# Side-chain changes in a nanobody against a bacterial ParB/Sulfiredoxin domain-containing protein

Target sequence: MRERIEKEKKMPKIPQIIKDVGFDFHWSEEKVWKLEVAITEMDIRELLWHFDVPFLDAKGERYNLTPREMMEHPDEHPEEHTRTLNADMRYPLDIMENKGRWLMLDGLHRLMKAYLNAEKSVRVRIIPRERIPEIVQ

Starting nanobody: EVQLVESGGGLVQAGGSLRLSCAASGSISTVLAVGWYRQAPGKQRVVVASISSLGKLNYSNSVKGRFTISRDNAKNTVYLQMNSLKPEDTAVYYCWLEKFFFREYWGQGTQVTVSS

Backbone model:
């Protein structure tokens, strides 16, 4: 009987709330950017639910900080706050319908910056689900 | 809860100036936006000017170049300097503040009347 010889790496735990709302596939942001999809305007309120999901990182760990907490206490989260301030608003958000909601493929820090600037609408590309084979990784 | 108290309204001749002030009471540590709306009789309340949490200034097209919004953080006070006033600027002006996540607060309003 052979014991498996692999380096065990401590993997970050993915919170159940992220698993509950997330995509069931992995994608490449680069492949998403290469898609030709029309830009449209969306009410930012359709996307604010992302702010209660711990998509951000704190204290060297992944998936343990919500956008809401970061935005309410930016001095406690300087790295994520700086990423938000540096977000490039020239680029639209990339989103896809998932489980009855619009879920971010790319652009969470851009969404946060738009919100902090009190924008009421955001520019988005709505990626159709039939395009999934073109973006999977 | 935040209470907002406007002052500085009144009657002014066209071409004149007014400075509105809005003092916030209660706890105001972080806000999404603060600013001014106005409402003429029988019309919808519309935005005039605002300051976002990141300091972005927004003005309606009808007031750009004539109105200046500012904030004194030490006094929790928001100002609207209104220059080159026109009769169409006649309205009730409301101070407005939005805390994060859909919590809005409004003042009682102050009347501005611009005569010809």
């Amino acid at each position: 009987m052979r014991e498996r010889i692999e380096k065990e790496k401590k993997m970050p735990k993915i919170p159940q709330i992220i698993k509950d709302v997330g995509f069931d596939f992995h994608w490449s942001e680069e492949k998403v950017w290469k898609l030709e999809v029309a830009i449209t305007e969306m009410d930012i309120r359709e996307l604010l639910w992302h702010f209660d999901v711990p998509f951000l990182d704190a204290k060297g760990e992944r998936y343990n900080l919500t956008p809401r907490e970061m935005m309410e206490h930016p001095d406690e989260h300087p790295e994520e706050h700086t990423r938000t301030l540096n977000a490039d608003m020239r680029y639209p958000l990339d989103i896809m319908e998932n489980k009855g909601r619009w879920l971010m493929l790319d652009g969470l820090h851009r969404l946060m910056k738009a919100y902090l600037n009190a924008e009421k609408s955001v520019r988005v590309r709505i990626i159709p689900r039939e395009r999934i084979p073109e973006i999977v990784q | 809860e935040v209470q907002l108290v406007e002052s500085g309204g009144g009657l002014v001749q066209a071409g004149g100036s007014l400075r509105l002030s809005c003092a916030a009471s209660g706890s105001i540590s972080t806000v999404l936006a603060v600013g001014w709306y106005r409402q003429a009789p029988g019309k919808q309340r519309v935005v005039v000017a605002s300051i976002s949490s990141l300091g972005k200034l927004n003005y309606s097209n009808s007031v750009k170049g004539r109105f200046t919004i500012s904030r004194d953080n030490a006094k929790n006070t928001v100002y609207l300097q209104m220059n080159s006033l026109k009769p169409e600027d006649t309205a009730v002006y409301y101070c407005w503040l939005e805390k994060f996540f859909f919590r809005e607060y409004w003042g009682q309003g102050t009347q501005v009347t611009v005569s010809s």

The site on this ParB/Sulfiredoxin domain-containing protein is mostly helical. The nanobody's CDR1 and CDR2 sit around target residues Tyr115, Leu116 and Asn117, at the end of a helix. CDR3 reaches across to the target's Arg45, Leu48, Arg68, Met71 and Glu72, while a target loop presents Glu119 and Lys120.

Numbering is sequential along each chain, not by an antibody scheme. All structures and binding changes here are computed predictions, not measurements. Each step changes one nanobody residue in the template, meaning the best design so far, and is compared with that template.

## Step 1: L54Q

Leu54 in CDR2 rests against the target's Leu85, Leu116 and Asn117. With glutamine there, the nanobody is predicted to bind much worse. No reliable bound structure emerges, but a polar amide is probably a poor partner for the target leucines.

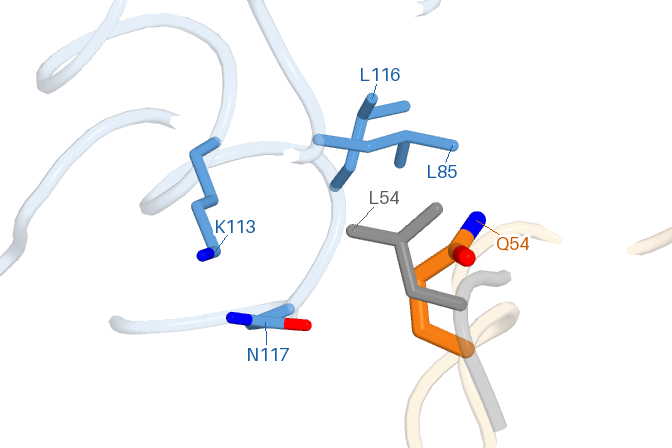
L54Q beside target Leu85, Leu116 and Asn117, with the old side chain gray, the new one orange and target residues blue. The close-ups each come from a single predicted structure, whose polar contacts are dashed; the description keeps to bonds found in a majority of the models.

## Step 2: L32F

CDR1's Leu32 touches target Tyr115 and Leu116. Phenylalanine is expected to reduce affinity sharply. Its placement is uncertain, though the rigid ring may be too bulky here.

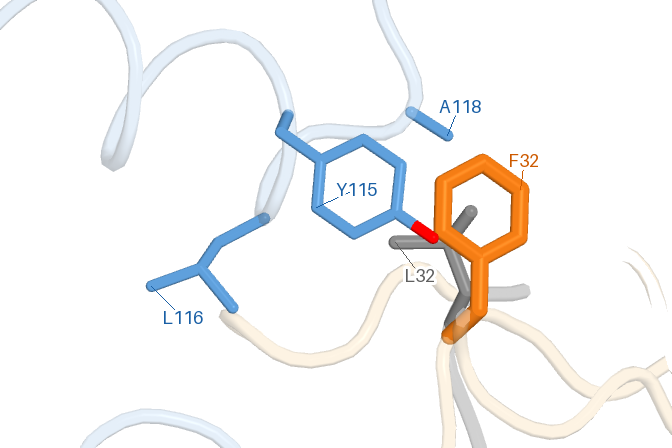
L32F near target Tyr115, Leu116 and Ala118.

## Step 3: F101R

Phe101 in CDR3 lies against target Arg68, Met71, Glu72 and Tyr115, and its backbone hydrogen-bonds to Tyr115. The arginine variant is predicted to bind worse. The complex is poorly defined; any attraction to Glu72 may be outweighed by losing the ring and putting a positive charge near Arg68.

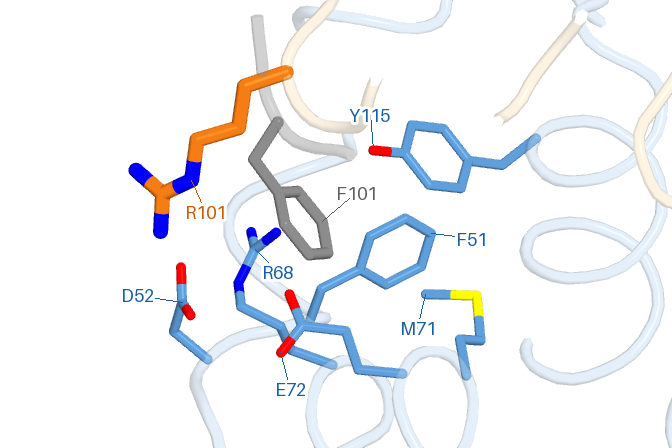
F101R among target Arg68, Met71, Glu72 and Tyr115.

## Step 4: F100L

The neighboring Phe100 contacts target Glu72 and Leu116. Leucine leaves predicted affinity about the same. It settles against Met71, Glu72 and Tyr115, while the backbone-to-backbone hydrogen bond from nanobody Ser53 to target Leu116 disappears. A ring seems unnecessary here, but the template keeps Phe100.

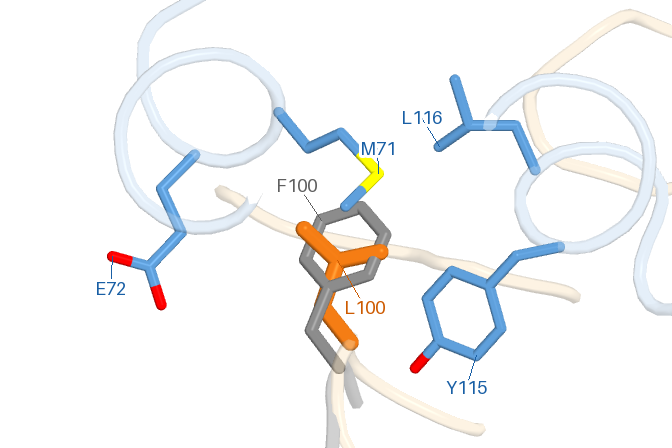
F100L with target Met71, Glu72, Tyr115 and Leu116.

## Step 5: K56L

Lys56 in CDR2 leans on target Asn117 and forms a salt bridge with Glu119. Leucine is expected to reduce affinity. There is no dependable structure to inspect, but losing the charge pair is the likely cost.

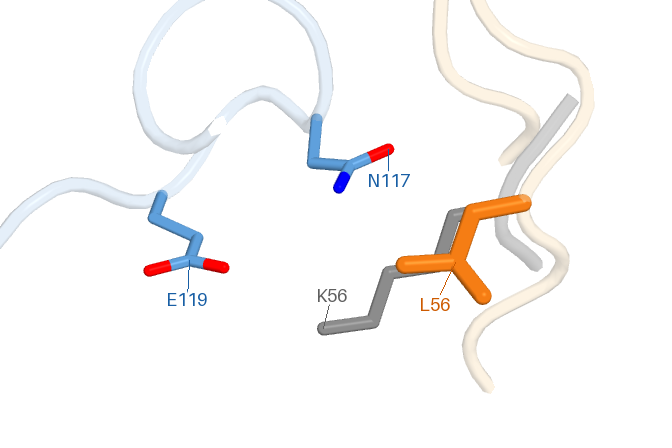
K56L next to target Asn117 and Glu119.

## Step 6: F101V

Valine replaces the ring that meets target Arg68, Met71, Glu72 and Tyr115. This variant is predicted to bind far worse, and it finds no convincing binding mode. Valine is hydrophobic but presumably too short to span that surface.

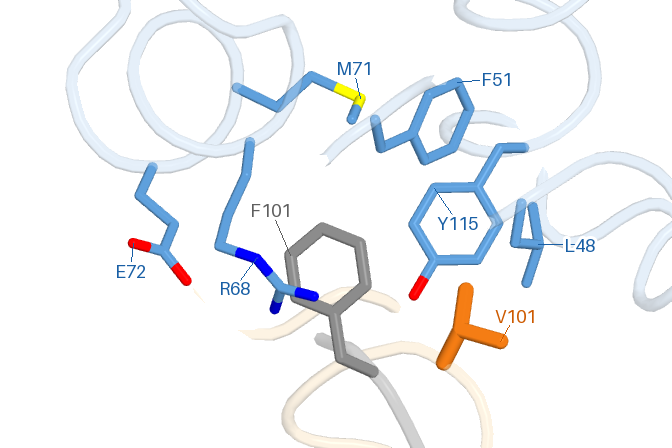
F101V laid onto the template's pose, near target Arg68, Met71, Glu72 and Tyr115.

## Step 7: F100M

Methionine takes Phe100's place by target Glu72 and Leu116. Little change in affinity is expected. Met100 touches Met71 and Tyr115, and nanobody Leu32 picks up target Ala118. Meanwhile, Phe101 loses Met71 and Glu72, and Ser53 again loses its backbone-to-backbone bond. The trades apparently cancel, so the starting design remains the template.

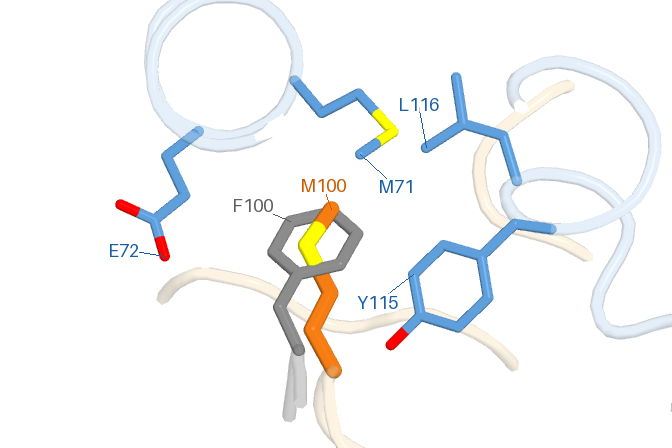
F100M with target Met71, Glu72, Tyr115 and Leu116.

## Step 8: F101W

Tryptophan puts a larger ring system where Phe101 meets target Arg68, Met71, Glu72 and Tyr115. The result is predicted to bind better and becomes the template.

Trp101 keeps those contacts and the backbone bond to Tyr115, reaches target Phe51, and hydrogen-bonds to Glu72. The indole's broader face and NH donor likely suit this mixture of nonpolar surface and acid. Elsewhere, Leu32 gains target Ala118 and Phe100 gains Met71, although Ser53 gives up its backbone-to-backbone bond.

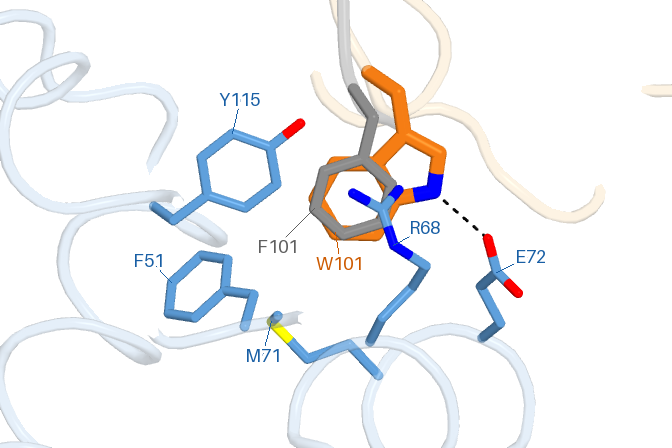
F101W among target Phe51, Arg68, Met71, Glu72 and Tyr115.

## Step 9: W101Q

Trp101 now covers target Phe51, Arg68, Met71, Glu72 and Tyr115. Changing it to glutamine is expected to reduce affinity. Gln101 retains only the backbone bond to Tyr115. Ser53 recovers its backbone-to-backbone bond and nanobody Phe102 gains target Ile44 and Tyr115, but these seem unable to replace the indole's contacts.

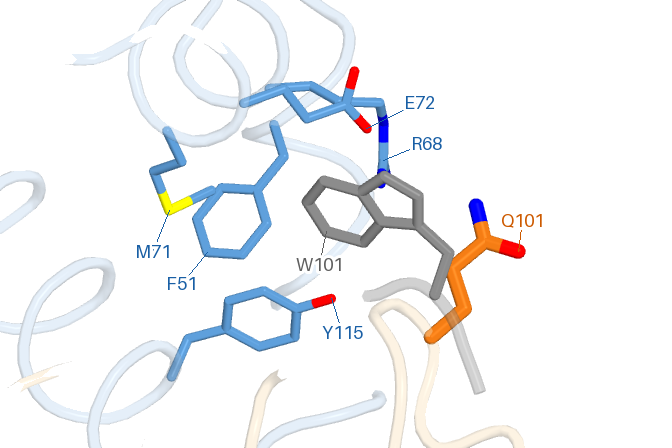
W101Q with target Phe51, Arg68, Glu72 and Tyr115.

## Step 10: W101N

Asparagine offers a shorter amide where Trp101 packs and bonds to target Glu72. It is predicted to bind much worse. Its position cannot be trusted, but it probably lacks both the reach and the surface area of a ring.

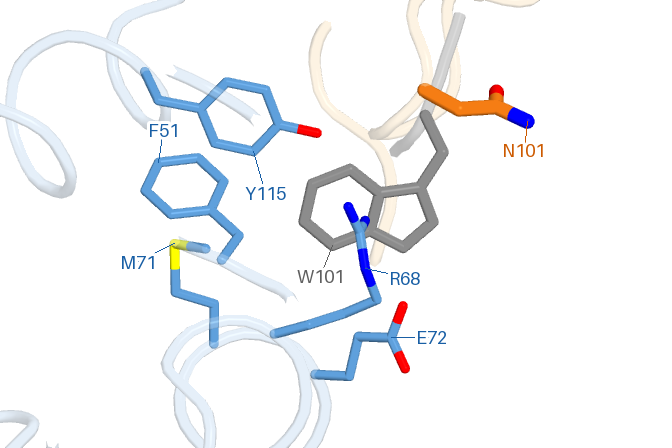
W101N near target Phe51, Met71, Glu72 and Tyr115.

## Step 11: W101L

Leucine replaces the indole lying against target Phe51, Met71 and their neighbors. This change is expected to reduce affinity greatly, and the complex is again unresolved. Together with valine, it suggests that hydrophobicity alone is insufficient here.

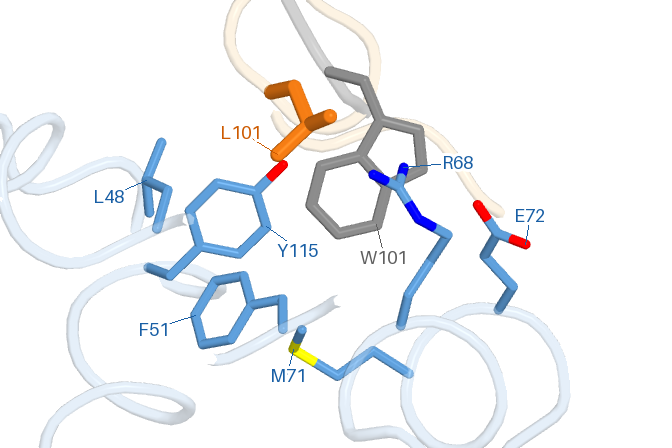
W101L beside target Phe51, Arg68, Met71 and Tyr115.

## Step 12: W101Y

Tyrosine swaps a phenol for the indole that bonds to target Glu72. Predicted binding is essentially unchanged. Tyr101 contacts Leu48 and Arg68, hydrogen-bonds to Arg68, and keeps the backbone bond to Tyr115. Nanobody Phe102 gains target Ile44, Tyr115 and Lys120, while Leu32 loses Ala118.

An aromatic ring with a hydrogen-bonding group thus appears to work in more than one arrangement. The template keeps Trp101.

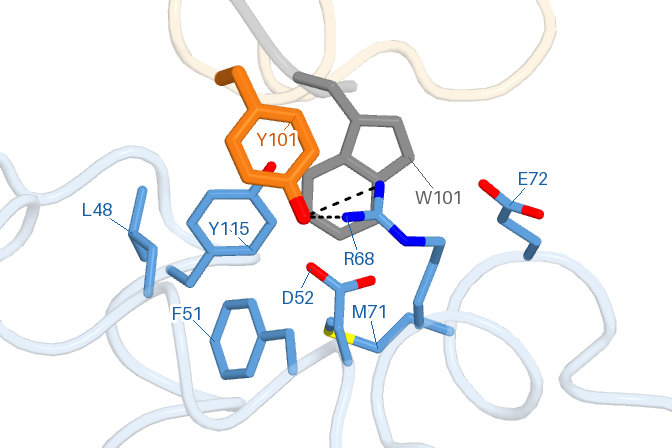
W101Y with target Leu48, Arg68, Glu72 and Tyr115.

## Step 13: L54F

Phenylalanine enlarges the side chain set against target Leu85, Leu116 and Asn117. The variant is predicted to bind far worse. With no credible structure the cause is uncertain, but the ring may not fit the space leucine occupies.

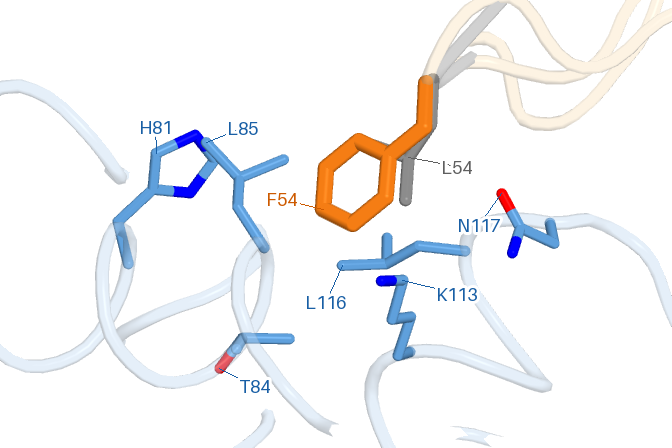
L54F near target Leu85, Lys113, Leu116 and Asn117.

## Step 14: N58R

Asn58 in CDR2 has no consistent contact with the target. Arginine is expected to enhance affinity, and it joins Trp101 in the template. Arg58 hydrogen-bonds to the backbone of target Asn117 and forms a salt bridge with Glu119. Its length and charge likely let it reach partners that asparagine cannot.

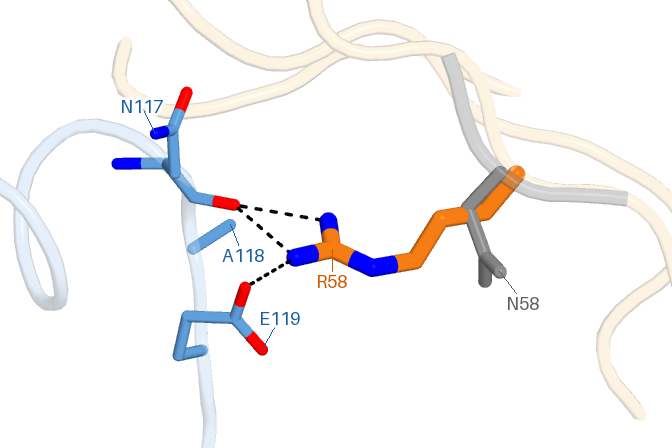
N58R alongside target Asn117, Ala118 and Glu119.

## Step 15: R58S

Serine replaces the arginine linked to target Asn117 and Glu119. The nanobody is now predicted to bind worse. Like asparagine, Ser58 makes no lasting contact, which supports the idea that arginine's own interactions supply the gain. Arg58 stays.

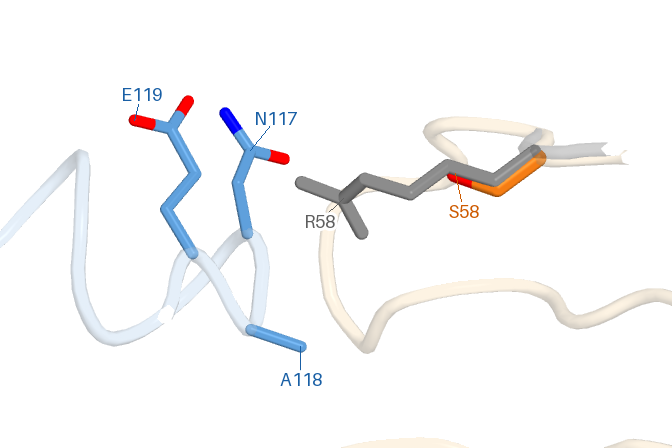
R58S alongside target Asn117, Ala118 and Glu119.

## Step 16: S53R

In the template, CDR2's Ser53 hydrogen-bonds to the backbone of target Leu116. Arginine is expected to enhance affinity and is carried forward. Arg53 lies against Leu116, and the backbone-to-backbone bond returns. No salt bridge appears, so the benefit may come from packing by the long side chain and a better-seated loop.

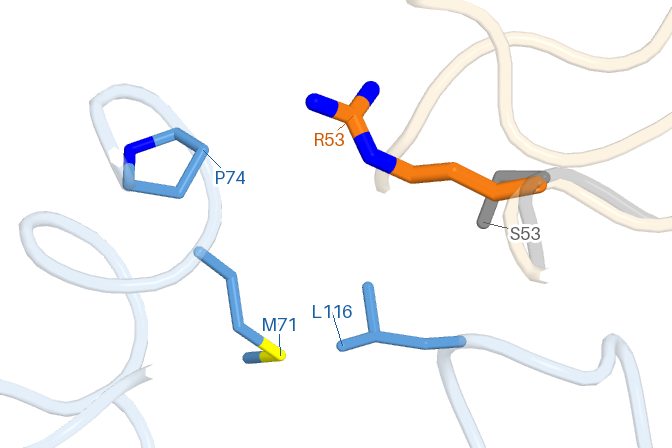
S53R with target Met71, Pro74 and Leu116.

## Step 17: L54M

Methionine is a flexible, nonpolar substitute for Leu54 against target Leu85, Leu116 and Asn117. It is predicted to bind much worse. Met54 keeps those contacts and adds Lys113, but nanobody Arg53 loses its backbone bond to Leu116.

The contacts do not readily explain so large a drop, since other variants tolerate losing that bond. Considering glutamine and phenylalanine too, leucine's branched shape may be what matters.

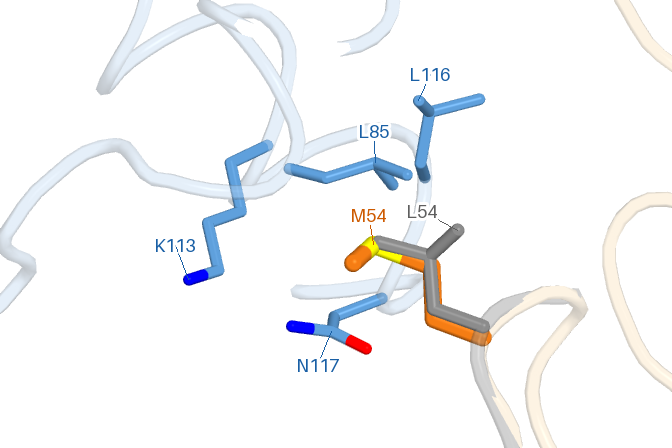
L54M among target Leu85, Lys113, Leu116 and Asn117.

## The resulting design

The best design is the template from step 16, S53R+N58R+F101W. It is predicted to bind far better than the starting nanobody, and its interface is modelled with confidence.

Final nanobody: EVQLVESGGGLVQAGGSLRLSCAASGSISTVLAVGWYRQAPGKQRVVVASISRLGKLRYSNSVKGRFTISRDNAKNTVYLQMNSLKPEDTAVYYCWLEKFWFREYWGQGTQVTVSS

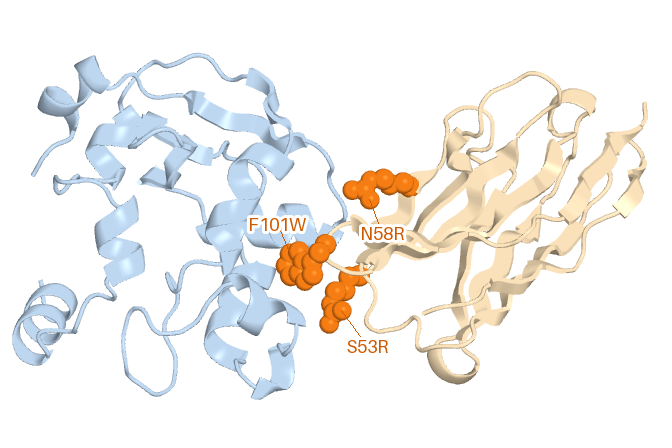
The whole final complex, with the target pale blue, the nanobody pale orange and the S53R, N58R and F101W side chains as orange spheres.

## What this target wants

Around target Tyr115, Leu116 and Asn117, the predictions favor closely fitting side chains. Keep leucine at nanobody position 54, avoiding glutamine, phenylalanine and even methionine. Leucine also beats phenylalanine at 32. Arginine is favored at 53, where it rests on Leu116.

Near target Glu119, the predictions favor long, positively charged residues: lysine at nanobody position 56 and arginine at 58. Avoid trading these for leucine and serine, respectively.

In CDR3, position 101 is predicted to do best with an aromatic side chain that can hydrogen-bond, either tryptophan or tyrosine. Valine, leucine, asparagine, glutamine and arginine all fare poorly. Position 100 is more forgiving, accepting phenylalanine, leucine or methionine.

The remaining modelled contacts pair nanobody Ser52 with target Asn117, Glu98 with Lys120, and Phe102 with Arg45 and Leu48. These nanobody positions are never varied, so their preferences remain open.